Reading the interface of a FliT minibinder

A lysine stands out among the leucines and isoleucines that line the binding site on our target, the flagellar protein FliT from the Cyanobacteriota/Melainabacteria group. The site is almost entirely helical, and the binder is an 87-residue miniprotein with three helices. Every structure and every change in binding described here comes from a computational model, and none has been observed in an experiment.

Target sequence: MNEEIKNTYEKILELNFQINSLLNDFPPKENFDNFNENLQEFLDQKDIFIQKLISLKDSNEKEFKKIDLKEISEQVNNIEQENLKLIQEKKVYLSEELNKSNTAAKALSAYKFNKQNEPRIFDETD

Starting binder sequence: MSRRRRIRKALEAFDKAKERAARAREFAKEIGSPEAYFFAVILLLLYADASSYILRYINDDDDDDDDDDDYVEELLKFLIIVFRAAR

Computed backbone of the complex, before any changes:
Amino acid sequence: MNEEIKNTYEKILELNFQINSLLNDFPPKENFDNFNENLQEFLDQKDIFIQKLISLKDSNEKEFKKIDLKEISEQVNNIEQENLKLIQEKKVYLSEELNKSNTAAKALSAYKFNKQNEPRIFDETD
Amino acid sequence: MSRRRRIRKALEAFDKAKERAARAREFAKEIGSPEAYFFAVILLLLYADASSYILRYINDDDDDDDDDDDYVEELLKFLIIVFRAAR
């Protein structure tokens, strides 16, 4: 049990380093699909281990509190904070590039056409 | 109790972000335009933000609810900006 929890954190830490490496190589000069595929795959794997941690915590709350996870969770959080900083920078960069491009309106129109096949409401804010 | 409701909202946003990123990536492959790929990257980055927020919940059991509200609101604000810019 303790080893399973620690191994799950170590997998998340490894994926955080892989995501960090990918974010530092952004923007790719070419082949944005390859970048997107790798990022999506790392995030999907990370989601699996996060769901496993949630399940382990829900099932073993007292044991979770007993285990000394401070060091590994701090390592995970440190990389998380670095990745969040990079993500914010990349979101700003991409938003600015989309605002500059006249072809962004054409791509968005095609995207909205596909979205019409499913009820989605982004305007239900507030 | 209020923290539990915020975490549930974050889990729902996390699931939506994952689904939308996957759909946008498939759409970008179909269209092939750089702008469609940029849009897919933005949604993947939102997926990454939601993932990070959920992990903070797992790691932190304290009754500190100030910053958690700010994260959820920032995710929602960025999502609105992205979809406005894409309009």

Each mutant is made from the best design so far, called the reference, and compared with it. Swaps are always in the binder, and the residues they touch are the target's. Try answering each question before reading on.

Mutant 1. Binder Phe38 lies against target Phe32, Leu94, Glu97 and Leu98, Ile54 grazes target Ile50 and Ile54, and Phe78 rests on target Lys91. What happens to affinity when F38K, I54L and F78E are introduced? Prediction: affinity rises, and this becomes the reference. Lys38 keeps the three hydrophobic partners and adds a salt bridge to Glu97, Leu54 settles on Ile50, and Glu78 has no steady partner. Lysine plausibly suits a site that needs both a greasy stem and a charged tip, though the three swaps share the credit.

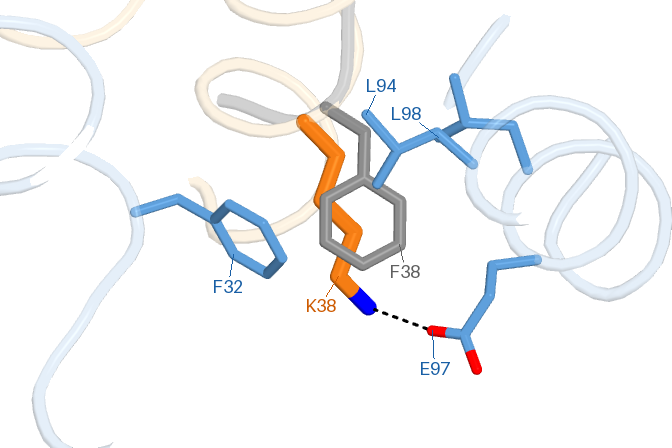
F38K beside target Phe32, Leu94, Glu97 and Leu98, with the old side chain gray, the new one orange and the target's residues blue. Only one of the repeated predictions is pictured each time, with dashes for its possible hydrogen bonds; the text goes by what most predictions agree on, which may be fewer bonds.

Mutant 2. In the first helix, binder Lys18 forms a salt bridge with target Asp47, and Phe27 just brushes Tyr111. Would K18N with F27E make the binder hold the target any differently? Prediction: no, essentially no differently, so the reference stays. The pose shifts, Asn18 hydrogen-bonds to Gln40 and Asp44, and Glu27 finds no lasting contact. Binder Tyr47 loses its hydrogen bonds to the target, so the new polar contacts may simply offset the lost ones.

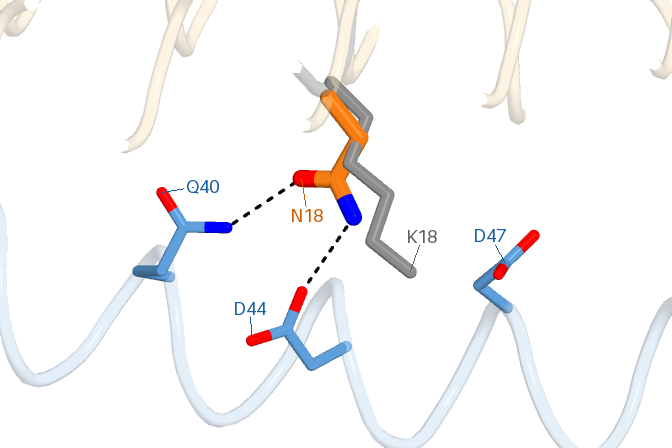
K18N with target Gln40, Asp44 and Asp47.

Mutant 3. Binder Ala36, in the second helix, and Ala85, in the third, have no steady contact with the target. With A36V and A85G, does the binder fare better or worse than the reference? Prediction: worse, and both swaps are dropped. Val36 reaches target Ala107, while Gly85 still makes no steady contact. The contacts do not explain the decline. Valine and glycine both favor helices less than alanine does, so the cost may lie in the binder's own fold.

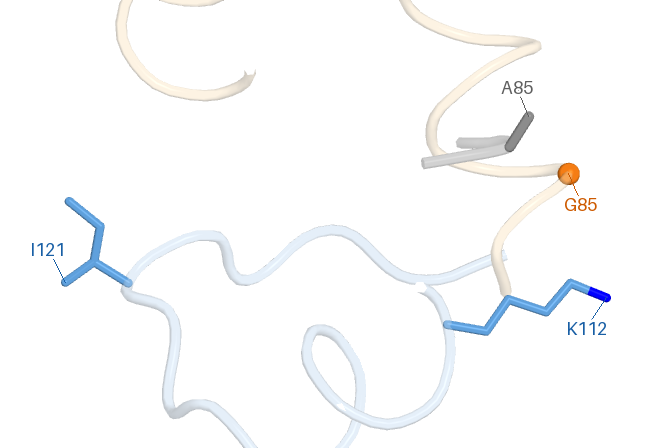
A85G with target Lys112 and Ile121.

Mutant 4. Binder Ile58 sits on target Leu53 and Ile54, with a backbone hydrogen bond to Lys57, while Ala85 has no regular partner. Is binding better after I58Y and A85L, or not? Prediction: not better, but about the same, and the reference stands. Tyr58 keeps target Ile54 and the backbone bond but gives up Leu53, and Leu85 only skims Leu108. The extra bulk seems to buy little useful packing.

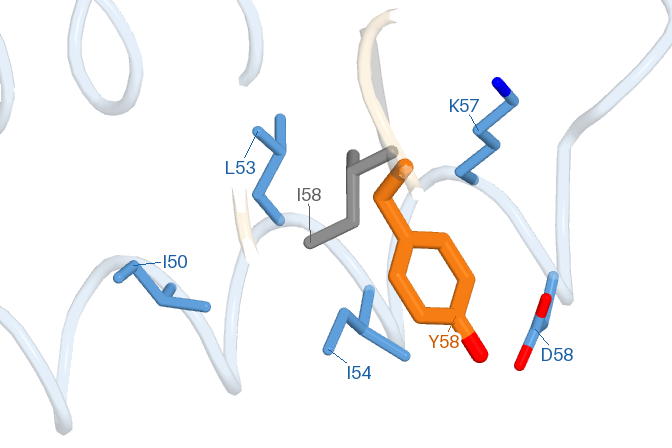
I58Y with target Ile50, Leu53, Ile54, Lys57 and Asp58.

Mutant 5. Binder Arg25 forms salt bridges with target Asp33 and Glu37, Leu46 leans on Lys91, and Tyr47 lies against Leu43, hydrogen-bonding to its backbone and to Asp44. Should the R25Y, L46R, Y47F mutant keep, gain or lose binding? Prediction: it is likely to lose binding, so it is set aside. Tyr25 replaces the salt bridges with hydrogen bonds, Arg46 brings a positive charge close to Lys91, and Phe47 keeps the packing but lacks the hydroxyl for either bond. Any of these could contribute.

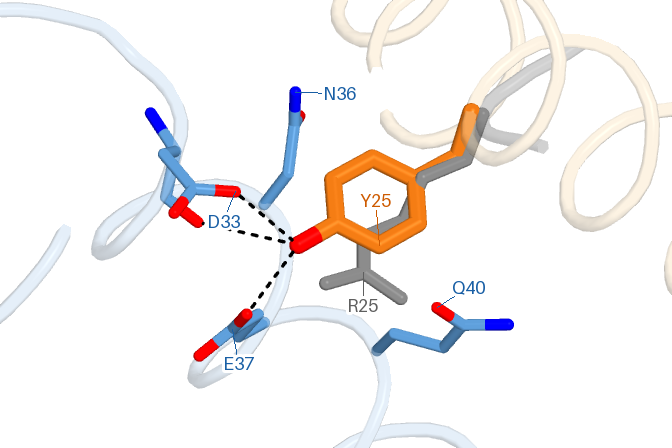
R25Y with target Asp33, Asn36, Glu37 and Gln40.

Mutant 6. Binder Leu54 touches target Ile50, and Ile58 covers target Leu53 and Ile54. Is it correct to say that the L54Y, I58M mutant outperforms the reference? Prediction: no, it underperforms and is not kept. Tyr54 adds target Ile54, and Met58 extends to Lys57 and Phe64. Elsewhere, binder Ser52 loses its hydrogen bond to Glu80, and binder Leu11 comes away from target Ile54. The larger side chains may disturb how the helix sits, outweighing their wider reach.

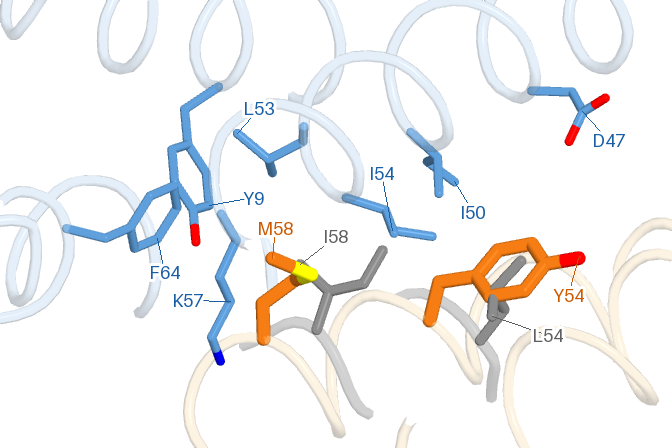
I58M and L54Y with target Tyr9, Asp47, Ile50, Leu53, Ile54, Lys57 and Phe64.

Mutant 7. Binder Asp49, midway along the second helix, forms a salt bridge with target Lys91. What does D49A do to affinity? Prediction: affinity rises, making this the new reference. The salt bridge is gone, and Ala49 only lightly touches Leu84 and Ile87. This lone swap earns the credit itself. A carboxylate beside those hydrophobic residues probably pays more for shedding water than the bridge returns, and alanine is also the better helix former.

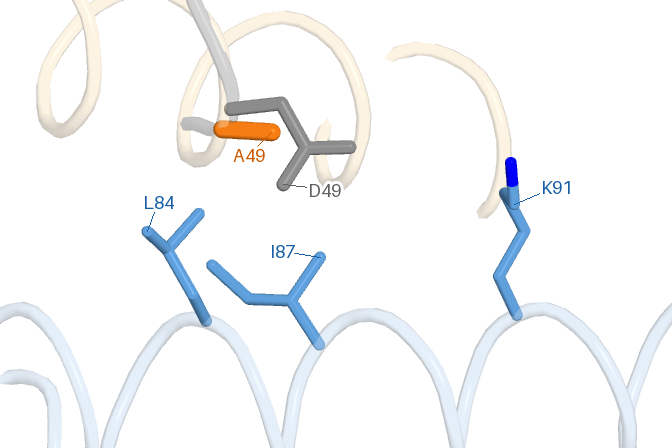
D49A with target Leu84, Ile87 and Lys91.

Mutant 8. Along the second helix, binder Ile42 meets target Leu94, Ala48 meets Leu43 and Ile87, and Ile58 meets Leu53 and Ile54. Would I42Y, A48V and I58Q change how the binder holds the target? Prediction: yes, it binds far more weakly, and the swaps are discarded. The model cannot place the binder reliably, so there are no new contacts to read. A bulky ring, a side chain branched next to the backbone and a polar amide might each fit these hydrophobic spots poorly, but their effects cannot be separated.

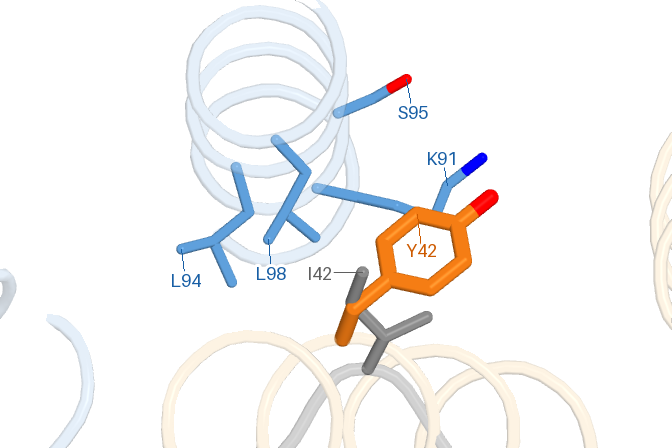
I42Y with target Lys91, Leu94, Ser95 and Leu98.

Mutant 9. Binder Leu46 rests on target Lys91, and Ala86, near the binder's end, has no steady contact. With L46I and A86L, does the binder grip the target more tightly or more loosely than the reference does? Prediction: neither, as binding looks about equal, and the reference is unchanged. Ile46 still lies on Lys91, and Leu86 reaches Leu108 and Tyr111. The first swap preserves the chemistry, and the second adds packing outside the main site, where it apparently counts for little.

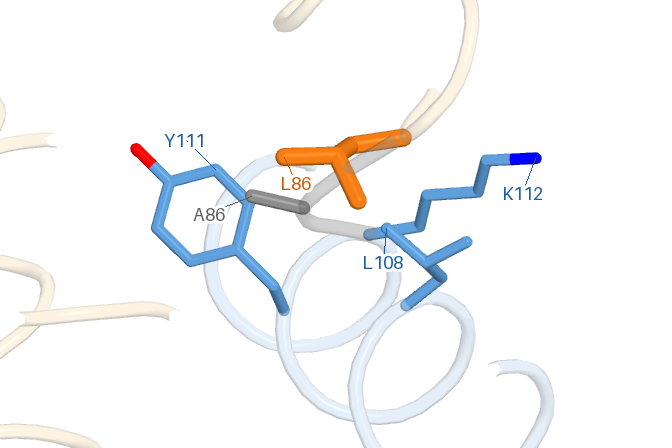
A86L with target Leu108, Tyr111 and Lys112, the old binder laid onto the new pose.

Mutant 10. Binder Arg4, at the start of the first helix, makes only glancing contact with target Asp58. Is binding better after R4K? Prediction: not better, just unchanged, so Arg4 stays. Lys4 has no steady partner. Exchanging one positive side chain for another at the fringe probably leaves little to gain or lose.

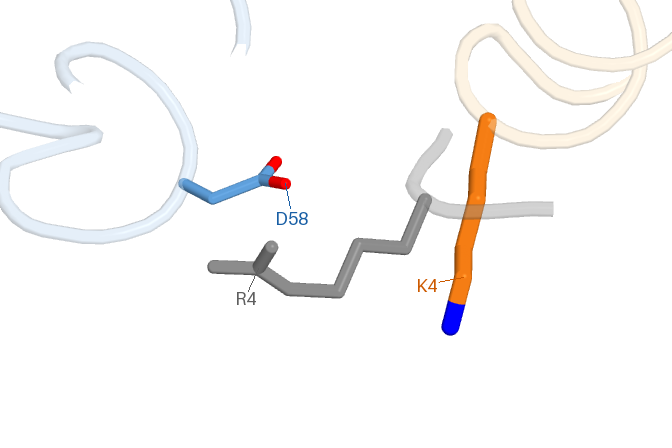
R4K with target Asp58.

Mutant 11. Binder Ile42 contacts target Leu94, and Ala48 contacts Leu43 and Ile87. Is the I42L, A48L mutant expected to keep, gain or lose binding? Prediction: it is likely to keep it, which does not displace the reference. Leu42 adds Lys91 and Leu48 adds Ile19, but binder Arg25 loses its bridge to Glu37 and binder Tyr47 its bond to the Leu43 backbone. Gains and losses may cancel. Since leucine fits at 48, size alone is unlikely to rule out valine there in mutant 8.

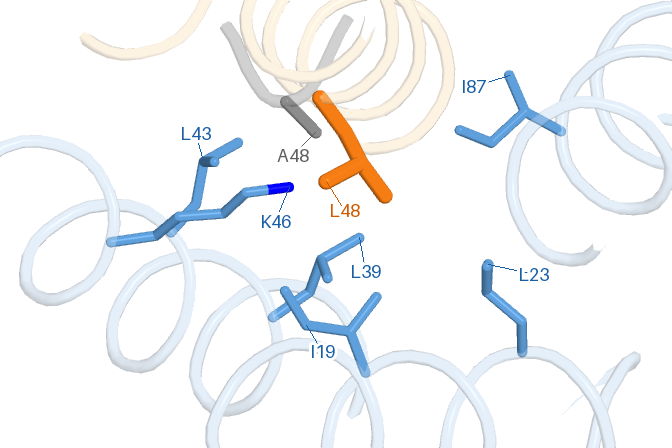
A48L with target Ile19, Leu23, Leu39, Leu43, Lys46 and Ile87.

Mutant 12. Binder Tyr37 lies against target Asp33, and Ser51 hydrogen-bonds to target Lys46. Is it fair to say that the Y37R, S51A mutant outperforms the reference? Prediction: yes, it does, and it takes over as the reference. Arg37 adds a salt bridge to Asp33, and Ala51 packs against Lys46, although binder Arg25 loses its bridges to Asp33 and Glu37. Arginine may be better placed for this acidic patch at 37, or alanine may steady the helix, or both.

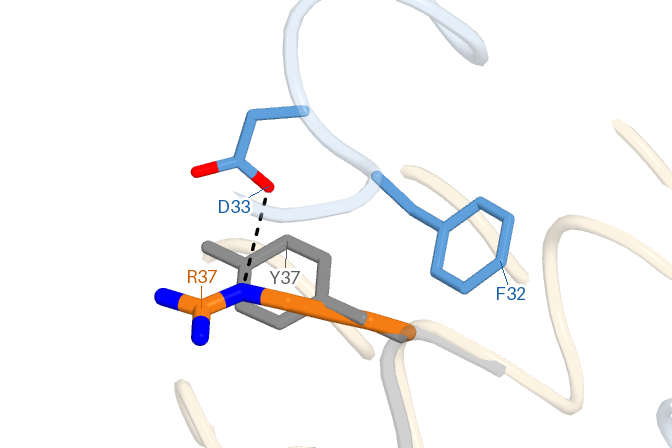
Y37R with target Phe32 and Asp33.

Mutant 13. Binder Arg37 pairs with target Asp33, while Lys38 pairs with Glu97 and lies across Phe32, Leu94 and Leu98. What happens to affinity with R37F and K38L? Prediction: affinity falls, and the reference is retained. Phe37 still touches Asp33 and Leu38 keeps Phe32 and Leu98, but both salt bridges and the Leu94 contact disappear. Binder Arg25 regains its bridges, apparently without making up the difference. Together with mutants 1 and 12, this suggests that positive charge suits this end of the helix.

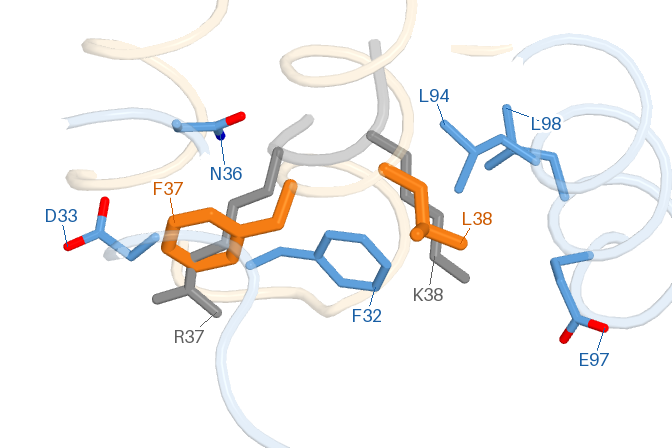
K38L and R37F with target Phe32, Asp33, Asn36, Leu94, Glu97 and Leu98.

Mutant 14. Binder Val41 touches target Phe32, Phe35 and Leu94, while Asn59 hydrogen-bonds to Tyr9 and Asn77 and touches Ser73. Would V41A with N59I alter binding? Prediction: yes, the binder holds more strongly, and this becomes the reference. Ala41 keeps both phenylalanines, and Ile59 trades the hydrogen bonds for packing on Tyr9, Ser73 and Val76. Binder Arg37 also gains contacts with Asn31 and Asn36. The smaller residue may let the helix settle closer while isoleucine covers a partly hydrophobic patch, but neither swap is tested alone.

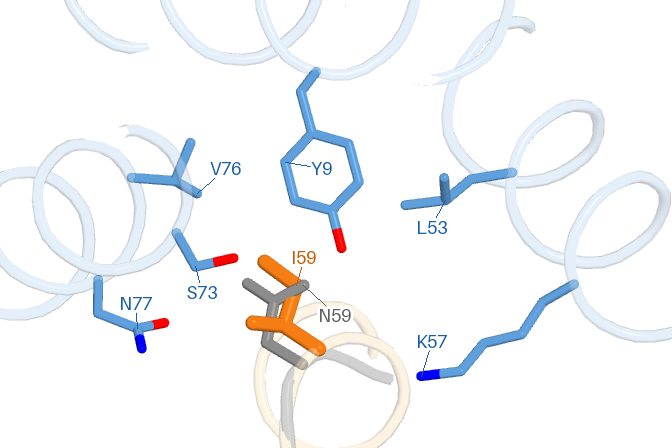
N59I with target Tyr9, Leu53, Lys57, Ser73, Val76 and Asn77.

Mutant 15. Binder Lys18 bridges to target Asp47, and Leu45 nestles against Ile87, Lys90 and Lys91. Is the K18A, L45Y mutant a better or a worse binder than the reference? Prediction: much worse, and neither swap is carried forward. No trustworthy arrangement of the complex emerges. Mutant 2 tolerates losing the Lys18 bridge, which points toward crowding by Tyr45. However, asparagine at 18 makes replacement hydrogen bonds that alanine cannot, so K18A may share the blame.

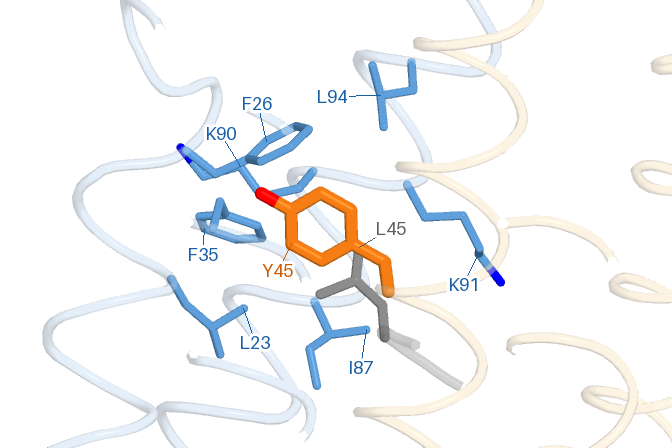
L45Y with target Leu23, Phe26, Phe35, Ile87, Lys90, Lys91 and Leu94.

Mutant 16. Binder Ala41 sits against target Phe32 and Phe35, and Asp60, in a loop, has no steady partner. Is binding better after A41S and D60E, or not? Prediction: it is about the same, so the reference holds. Ser41 keeps Phe35 and exchanges Phe32 for a hydrogen bond to Asn36, while Glu60 hardly reaches Asn77. Position 41 seems to accept a small side chain, whether polar or not.

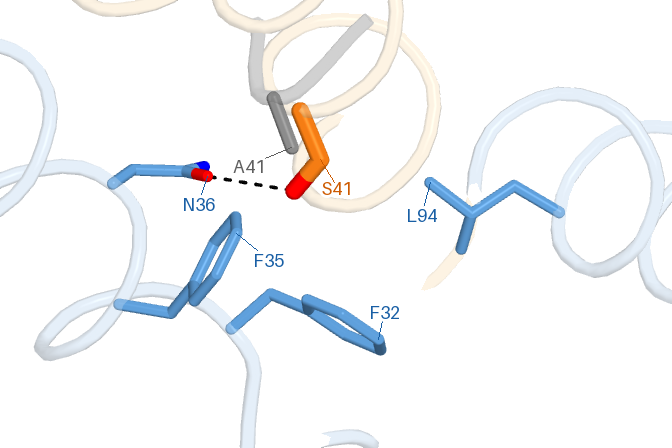
A41S with target Phe32, Phe35, Asn36 and Leu94.

The best design overall is mutant 14, carrying Y37R, F38K, V41A, D49A, S51A, I54L, N59I and F78E. It is predicted to bind far better than the starting design, and its interface is modelled with confidence.

Final binder sequence: MSRRRRIRKALEAFDKAKERAARAREFAKEIGSPEARKFAAILLLLYAAAASYLLRYIIDDDDDDDDDDDYVEELLKELIIVFRAAR

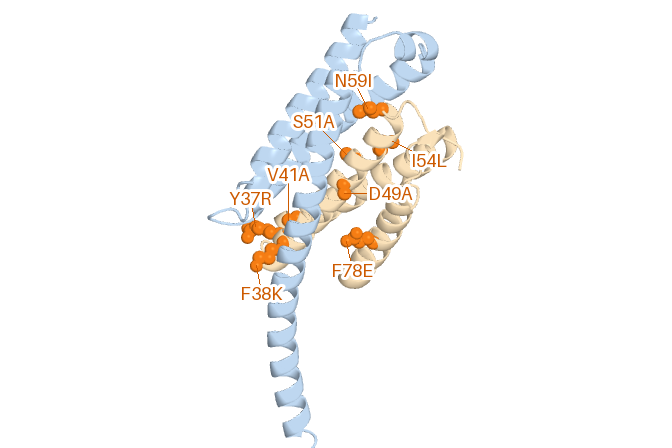
The whole final complex, with the target pale blue, the binder pale orange and the side chains that differ from the start shown as orange spheres.

What does FliT want from a binder? The predictions favor one long helix, the binder's second, with mostly aliphatic side chains along its contact face. Binder Ile42, Leu44, Leu45, Leu46 and Ala48 cover target Leu39, Leu43, Ile87, Leu94 and the stem of Lys91. Further along, binder Leu54, Leu55, Ile58 and Ile59 cover target Tyr9, Ile12, Ile50, Leu53, Ile54 and Val76. Small residues do well at binder positions 41, 49 and 51, with the clearest evidence for alanine at 49.

Around this core, the predictions favor long, positive side chains at binder positions 37 and 38, facing target Asp33 and Glu97. The final model also has hydrogen bonds from binder Tyr47 to target Leu43 and Asp44, and from binder Ser52 to target Glu80. Salt bridges join binder Lys18 to target Asp47 and binder Glu78 to target Lys91.

The predictions argue against aspartate at binder position 49, despite its salt bridge. Less certainly, because the swaps come in groups, they argue against tyrosine at 42, 45 or 54, arginine at 46 beside target Lys91, hydrophobic replacements for the charges at 37 and 38, and swaps that weaken the binder's helices.